Scientist: The target is a peptidase C39-like domain-containing protein from Aquimarina.

Target sequence: MGELTSAKKKSTSVLHIIPEEQIGSNNCWAAALSMALQSYGTFKSEKELDQMFEANDQGLDLFTLHPQISTHFSYINSEYRSLISGNDPKLTFSEIKGHIDSSRPILIGTQNYNGFMAHALLITGYKDDNTVLVIDPWVGVLKEITLEELENYWVETIVFDK

Starting minibinder: SEEIEKLIEQIKQAYKDQENALEEIQKEKEELGPDPSGKEAKRLLYKVYMAFRNFAVNVLLIIRKIRKVIERLAQ

Predicted structure:
Amino acid sequence: MGELTSAKKKSTSVLHIIPEEQIGSNNCWAAALSMALQSYGTFKSEKELDQMFEANDQGLDLFTLHPQISTHFSYINSEYRSLISGNDPKLTFSEIKGHIDSSRPILIGTQNYNGFMAHALLITGYKDDNTVLVIDPWVGVLKEITLEELENYWVETIVFDK
Amino acid sequence: SEEIEKLIEQIKQAYKDQENALEEIQKEKEELGPDPSGKEAKRLLYKVYMAFRNFAVNVLLIIRKIRKVIERLAQ
């Protein structure tokens, strides 16, 4: 019997996704999707996705991206939520654990994160019941951020079918 | 309070950012001239869409922050 049961139950999990640094300055969406596709065993580069989605290095917002995913990858089902649509885009920590434990990353859109007006991050893990692990395509490395801090920027979500 | 003044300044900044974005779009429209190609027009319209989307998102984030303050004060 533990002395503080909640503190003893903290856990860490991270998906085996190879971090990718974006090449095009507007291509965070493509790098994030490229990394998310790894969880399906699908390997498409940032450049291939930019060409496939006809974004012409101009960027692509997640609302526009979402319906095109199943068009190009018919085996992928995804759900979109956004602050604009009136649905809360944020997931609870428990929901994040559920997606990660099912081997699915979470693609999010942020606003005003690190000086970016609009940016995409990929949640690939969690830690200690309050921390998420994200890959930020701008730098191409796995980073830790508390869920509370992330929620200040979190405005869109694409979740992938389990 | 200091929190409320900070939120008001954030709203003012969101309006300034939107005005600047629309000015940049207007300059680009003028550079294209009166008869842009269909591809040029689509690209410019997407920039208009993104400017309004970014503004709407910024306003909604500020509303979320305001609601959190109201809920805290109601406790």

All structures and binding outcomes here are computed predictions, not measurements.

What does N58L/L60M/R64Y, on the binder's second helix, do?

Colleague: It ranks worse than the starting design, which remains the parent. Originally, binder N58 hydrogen-bonds to target N112, L60 rests against target L83 and I84, and R64 hydrogen-bonds to the target backbone at E151 and W154. The mutant cannot be placed reliably, so its contacts are unknown, and no single substitution can be blamed.

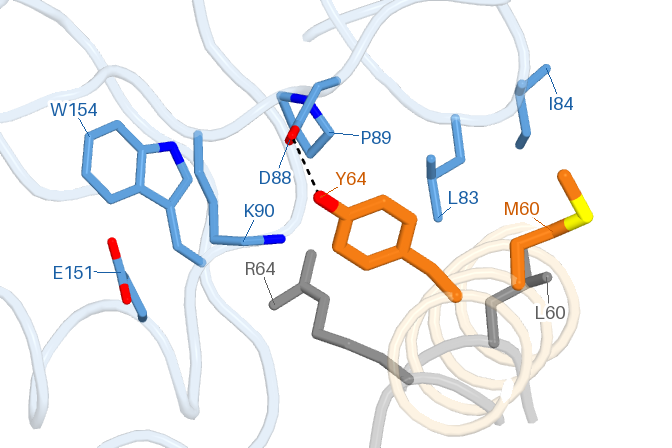
R64Y and L60M, with old side chains in gray, new ones in orange, and target residues including L83, I84 and K90 in blue. Here and below, any dashes link polar atoms that lie close in one sampled model; the text goes by what most predictions agree on, which may be fewer bonds.

Scientist: And L61H alone, on the same helix?

Colleague: That is a predicted loss. Binder L61 sits among target L83, Q111 and V155. The histidine mutant has no dependable pose, but a polar ring probably suits this largely hydrophobic spot less well than leucine.

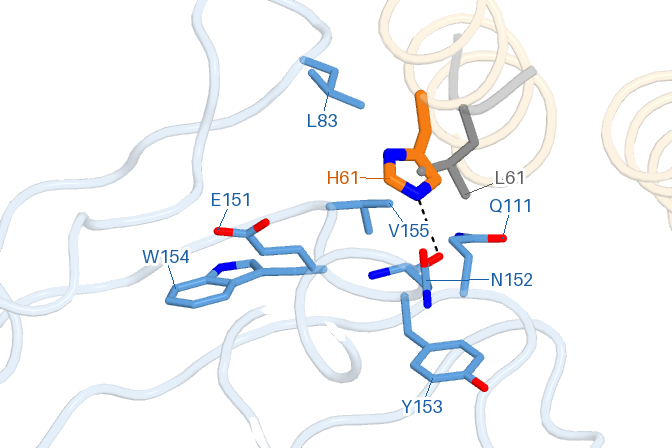
L61H among target residues including L83, Q111 and V155.

Scientist: What about V57L, one turn earlier?

Colleague: It ranks far better and becomes the parent. Binder L57 keeps valine's contacts with target I84, Q111 and V155 and also reaches E156, suggesting that the longer side chain fills the space better. Its neighbors adjust too: binder R53 now lies against target D61, and binder L61 trades target Q111 for N152 and Y153.

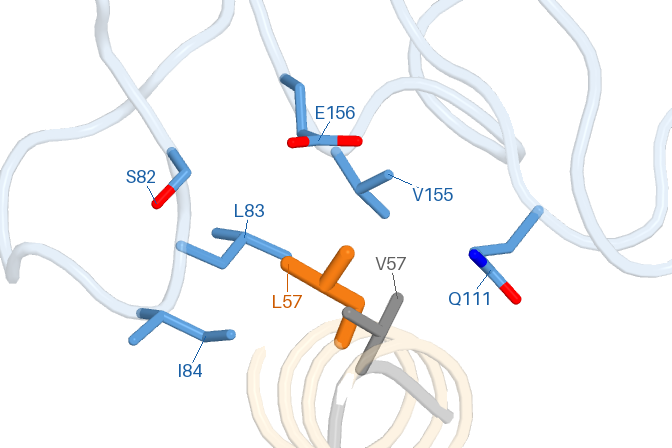
V57L beside target I84, Q111, V155 and E156.

Scientist: How does R53A fare in that parent?

Colleague: It is computed to be strongly unfavorable. Binder R53 forms salt bridges with target D61 and E156, hydrogen-bonds to Y80, and lies against F63 and I84. Alanine has neither the charge nor the reach to span those acids, which likely explains why no convincing complex emerges.

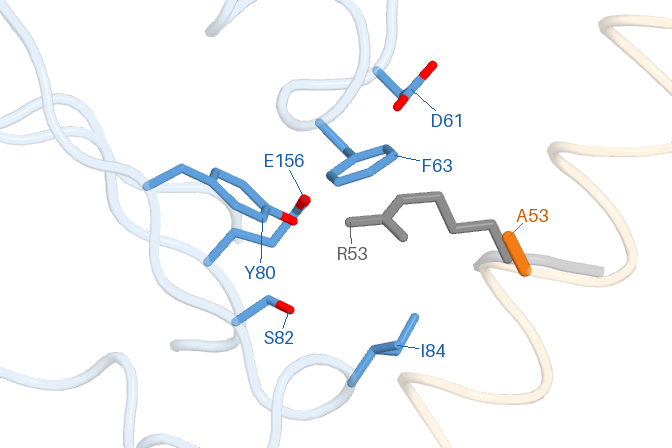
R53A laid onto the parent's pose, with target D61, F63, Y80, I84 and E156.

Scientist: What happens with I25V/M50K/R64E?

Colleague: There is a predicted gain, and all three are carried forward. Binder M50 only grazes target D61, whereas K50 hydrogen-bonds to the backbone of target loop residues Q58 and G59. At binder position 64, glutamate gives up arginine's backbone hydrogen bonds and salt bridge to target D88, and pairs with target K90 instead, although D88's like charge stays close. Binder R43 also gains a hydrogen bond to the target N56 backbone. Position 25, on the binder's first helix, has no lasting contact either way. The credit cannot be divided among the three.

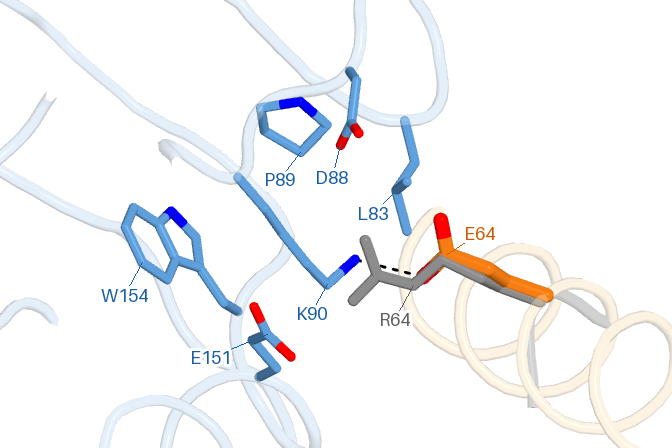
R64E near target D88, K90, E151 and W154.

Scientist: Where does F55Y/L57A/N58T land?

Colleague: It ranks far worse. Binder A57 still touches target I84, Q111 and V155 but no longer reaches E156. Binder position 58 switches its hydrogen bond from target N112 to Q111, and position 55 has no stable contact with either ring. Underfilling the space at 57 is a plausible cause, though this mutant does not isolate it.

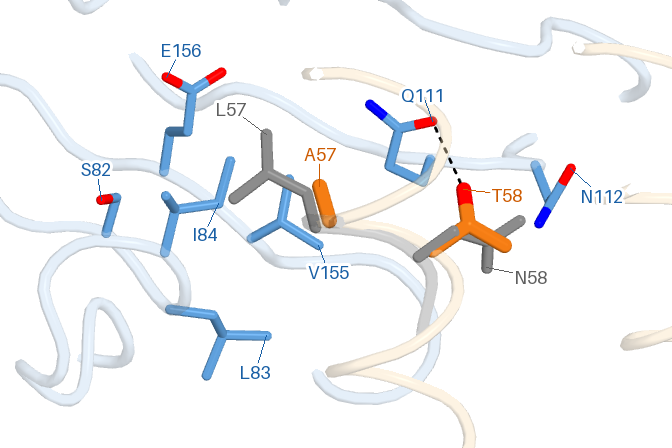
L57A and N58T with target I84, Q111, N112, V155 and E156.

Scientist: What is the result for K50G/R53K/L60A?

Colleague: A large predicted loss, with no trustworthy bound arrangement. Glycine removes the binder amine that engages the target backbone at Q58 and G59, and may loosen the helix. Alanine offers less surface to target L83 and I84. Lysine keeps the charge at binder 53 but may not reproduce arginine's branching hydrogen bonds. Any of these could contribute.

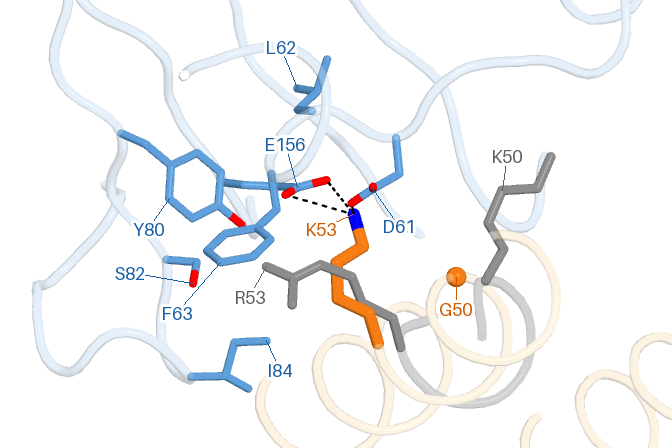
R53K and K50G with target residues including D61, Y80 and E156.

Scientist: And N54S/N58V/L61K?

Colleague: This is computed to be very unfavorable. In the parent, binder N54 and N58 hydrogen-bond to target Q111 and N112, respectively, while binder L61 nestles among target L83, N152, Y153 and V155. The mutant's placement is uncertain. Burying a charge at 61 would probably be costly, consistent with L61H, but the other substitutions may matter too.

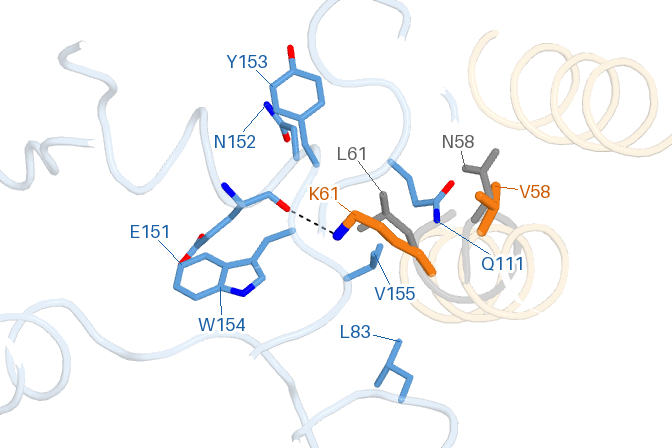
L61K and N58V with target L83, Q111, N152, Y153 and V155.

Scientist: What does N58T do by itself?

Colleague: It ranks about the same, so the parent stays. Threonine hydrogen-bonds to target Q111 in place of asparagine's bond to N112, apparently an even trade. That points to L57A or F55Y as the source of the earlier loss, with L57A likelier because it faces the target.

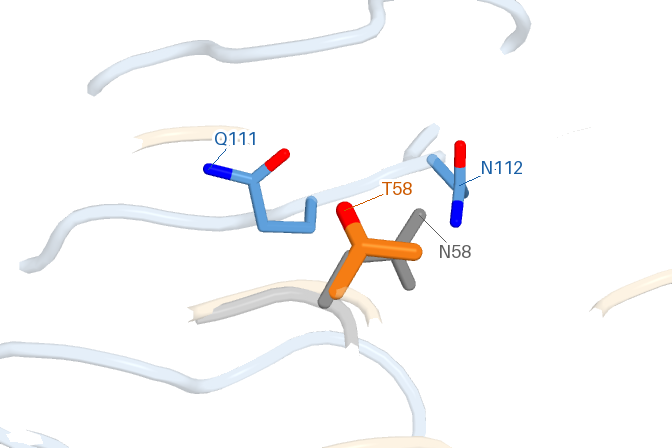
N58T beside target Q111 and N112.

Scientist: How about E2K, at the start of the binder's first helix?

Colleague: The prediction is essentially unchanged, and the substitution is not kept. Neither side chain contacts the target consistently, which probably explains why reversing the charge matters so little.

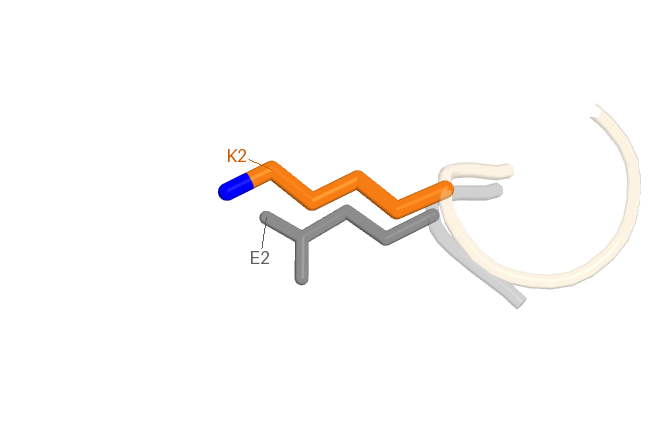
E2K, with no target residue close enough to draw.

Scientist: Back on the second helix, what about Y46H?

Colleague: That brings a large predicted loss. Binder Y46 lies against target Q58 and L60 and hydrogen-bonds to both the backbone and side chain of D61. Histidine only brushes target G59 and D61, and binder R43 loses its bond to target N56. The shorter ring seems unable to reach where tyrosine's hydroxyl does.

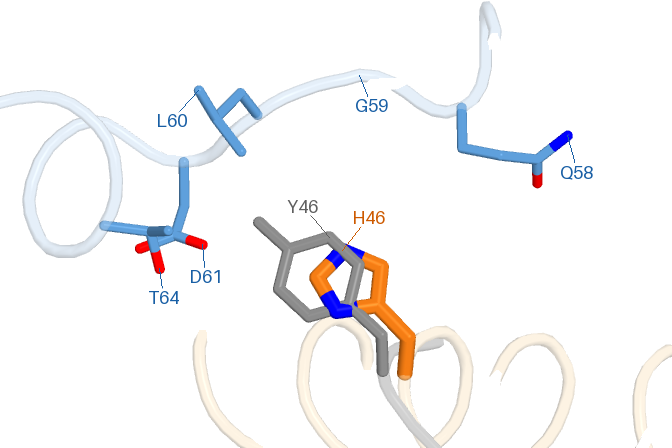
Y46H with target Q58, G59, L60, D61 and T64.

Scientist: What comes of Q10E?

Colleague: It is computed to be about neutral, and the parent is retained. This first-helix position has no persistent target contact as either glutamine or glutamate, so the added charge has no evident partner there.

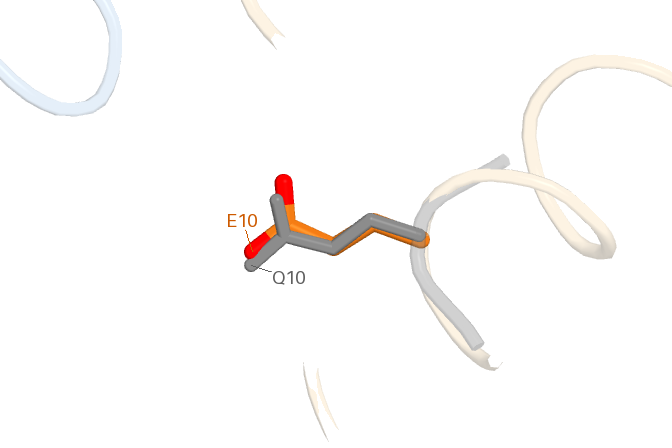
Q10E, with no target residue near enough to be shown.

Scientist: How does L57Y compare with the parent?

Colleague: It ranks far worse. Tyrosine keeps leucine's contacts, adds target S82 and L83, and hydrogen-bonds to Y80 and E156. However, binder L61 loses target N152 and Y153, and binder K65 loses its bond to the N152 backbone. The bulky ring may push that end of the helix away, so extra local contacts need not improve the whole interface.

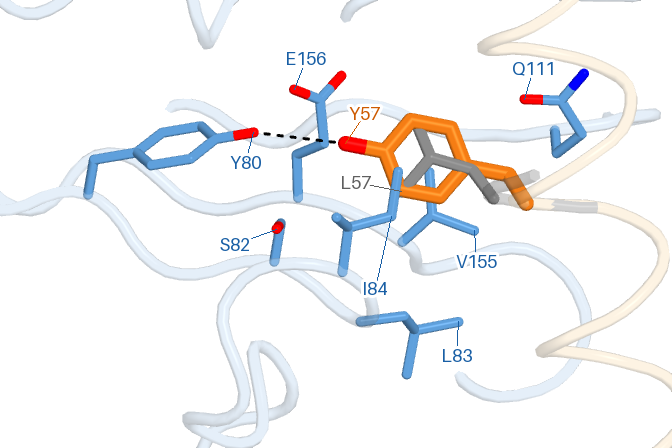
L57Y among target Y80, S82, L83, I84, Q111, V155 and E156.

Scientist: And Y46H/K50L/A56M?

Colleague: The combination is computed to be strongly unfavorable. Binder H46 again loses tyrosine's hydrogen bonds to target D61. Binder L50 touches D61 but cannot replace lysine's bonds to the target backbone, while binder M56 meets target I84 just as alanine does. Y46H alone is a large predicted loss, so this says little about the other two.

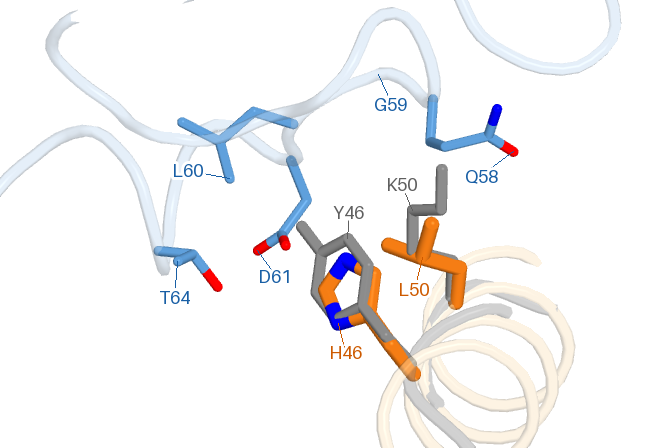
Y46H and K50L with target Q58, G59, L60 and D61.

Scientist: What happens with R53F/N54V/A56Y?

Colleague: A large predicted loss follows, and the binder has no well-defined position. Phenylalanine cannot make arginine's salt bridges to target D61 and E156, and valine cannot make asparagine's hydrogen bond to target Q111. Tyrosine adds bulk where binder A56 meets target I84. Given R53A, losing the arginine may be explanation enough.

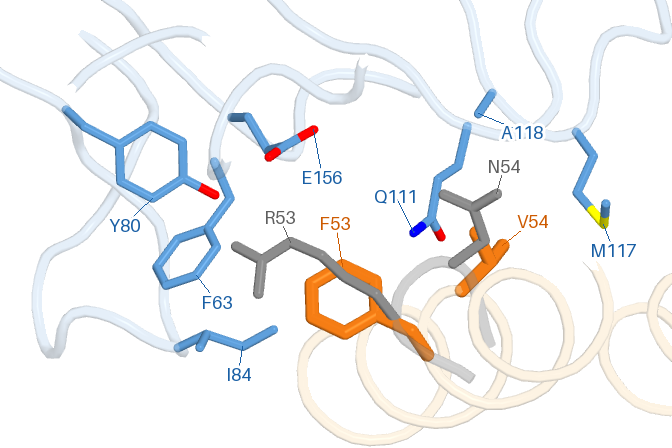
R53F and N54V with target F63, Y80, Q111, M117 and E156.

Scientist: Where does R43K/K50M/N58T fall?

Colleague: It ranks worse. Binder K43 stays against target Q58, with a backbone hydrogen bond there replacing arginine's bond to N56. Binder M50 touches target D61 instead of bonding to the Q58 and G59 backbone, and binder R53 slips off target F63 and I84. N58T makes its usual switch to target Q111 and is neutral alone, so suspicion falls on binder positions 43 and 50.

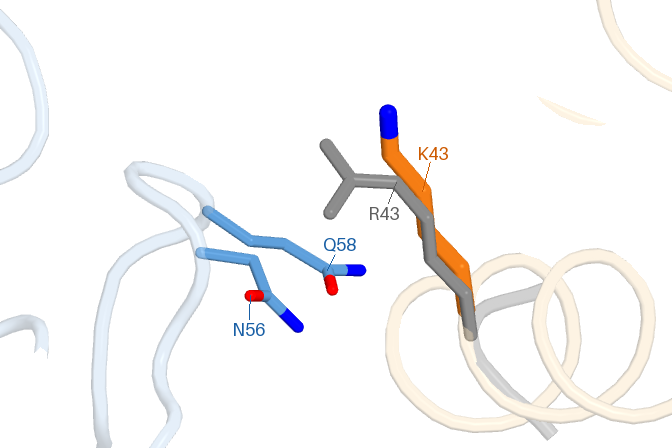
R43K beside target N56 and Q58.

Scientist: What about Y46R/A56L/L61I?

Colleague: That mutant ranks far worse. Binder R46 loses tyrosine's hold on the target loop and only skims T64. Binder Y49 also lets go of target D61, and binder R43 loses its bond to target N56. Binder L56 and I61 keep their predecessors' partners, so the contacts implicate position 46 without proving it responsible.

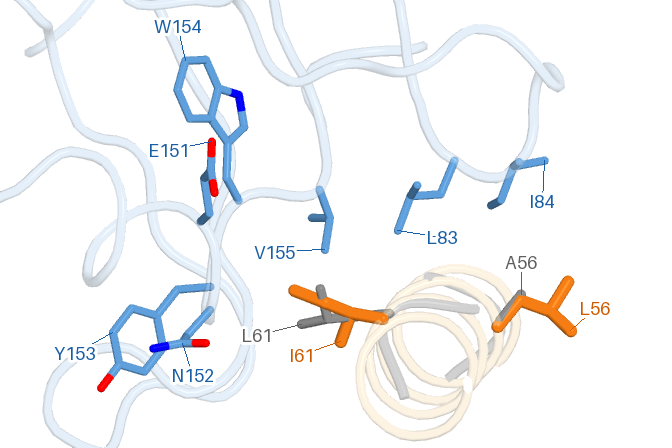
L61I and A56L with target L83, I84, N152, Y153 and V155.

Scientist: How does E9A/R43W/N58T fare?

Colleague: It is a predicted gain and becomes the parent. Binder W43 gives up arginine's backbone hydrogen bond but spreads across target A55, N56 and Q58. Nearby, binder K47 gains a hydrogen bond to Q58, and binder Y46 exchanges that target residue for T64. Binder R53 and L57 lose contact with target F63 and E156, respectively. Position 9 on the first helix has no stable target contact, and N58T, again bonding to target Q111, is neutral alone. Tryptophan's broad ring is therefore the likeliest contributor, though it is never tested separately.

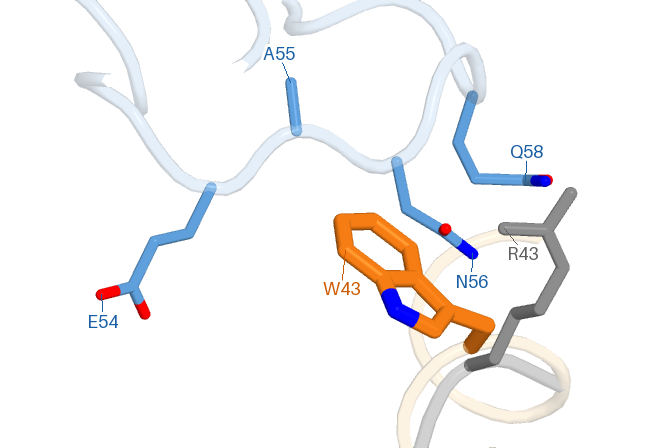
R43W with target E54, A55, N56 and Q58.

Scientist: Which design is best overall?

Colleague: That last mutant, which carries E9A/I25V/R43W/M50K/V57L/N58T/R64E. It ranks far better than the start, and its interface is predicted with confidence.

Final sequence: SEEIEKLIAQIKQAYKDQENALEEVQKEKEELGPDPSGKEAKWLLYKVYKAFRNFALTVLLIIEKIRKVIERLAQ

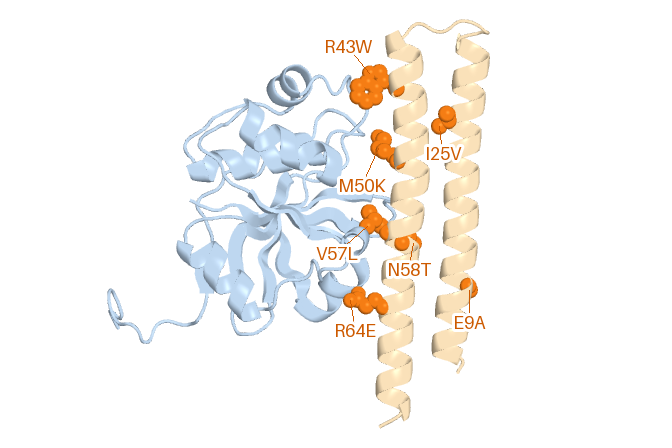
The whole final complex, with the target in pale blue, the binder in pale orange, and side chains that differ from the start as orange spheres.

Scientist: So what does this target want from a binder?

Colleague: The predictions favor a helix that joins polar anchors to a closely fitted hydrophobic patch. The clearest anchors are arginine at binder 53, bridging target D61 and E156, and tyrosine at binder 46, hydrogen-bonding to D61 alongside binder Y49. Binder leucines 57, 60 and 61 cover target L83, I84 and V155. Size matters at 57, where leucine ranks far better than either valine or tyrosine.

Support for other binder choices comes only from combined substitutions: tryptophan at 43 against the target loop around N56, lysine at 50 for the Q58 and G59 backbone, and glutamate at 64 beside target K90. Binder 58 accepts asparagine or threonine, and the charge changes at 2 and 10 make little difference.

The predictions argue against removing the binder's arginine at 53, replacing its tyrosine at 46, putting a polar or charged side chain at 61, or adding bulk at 57 at the expense of contacts farther along the helix.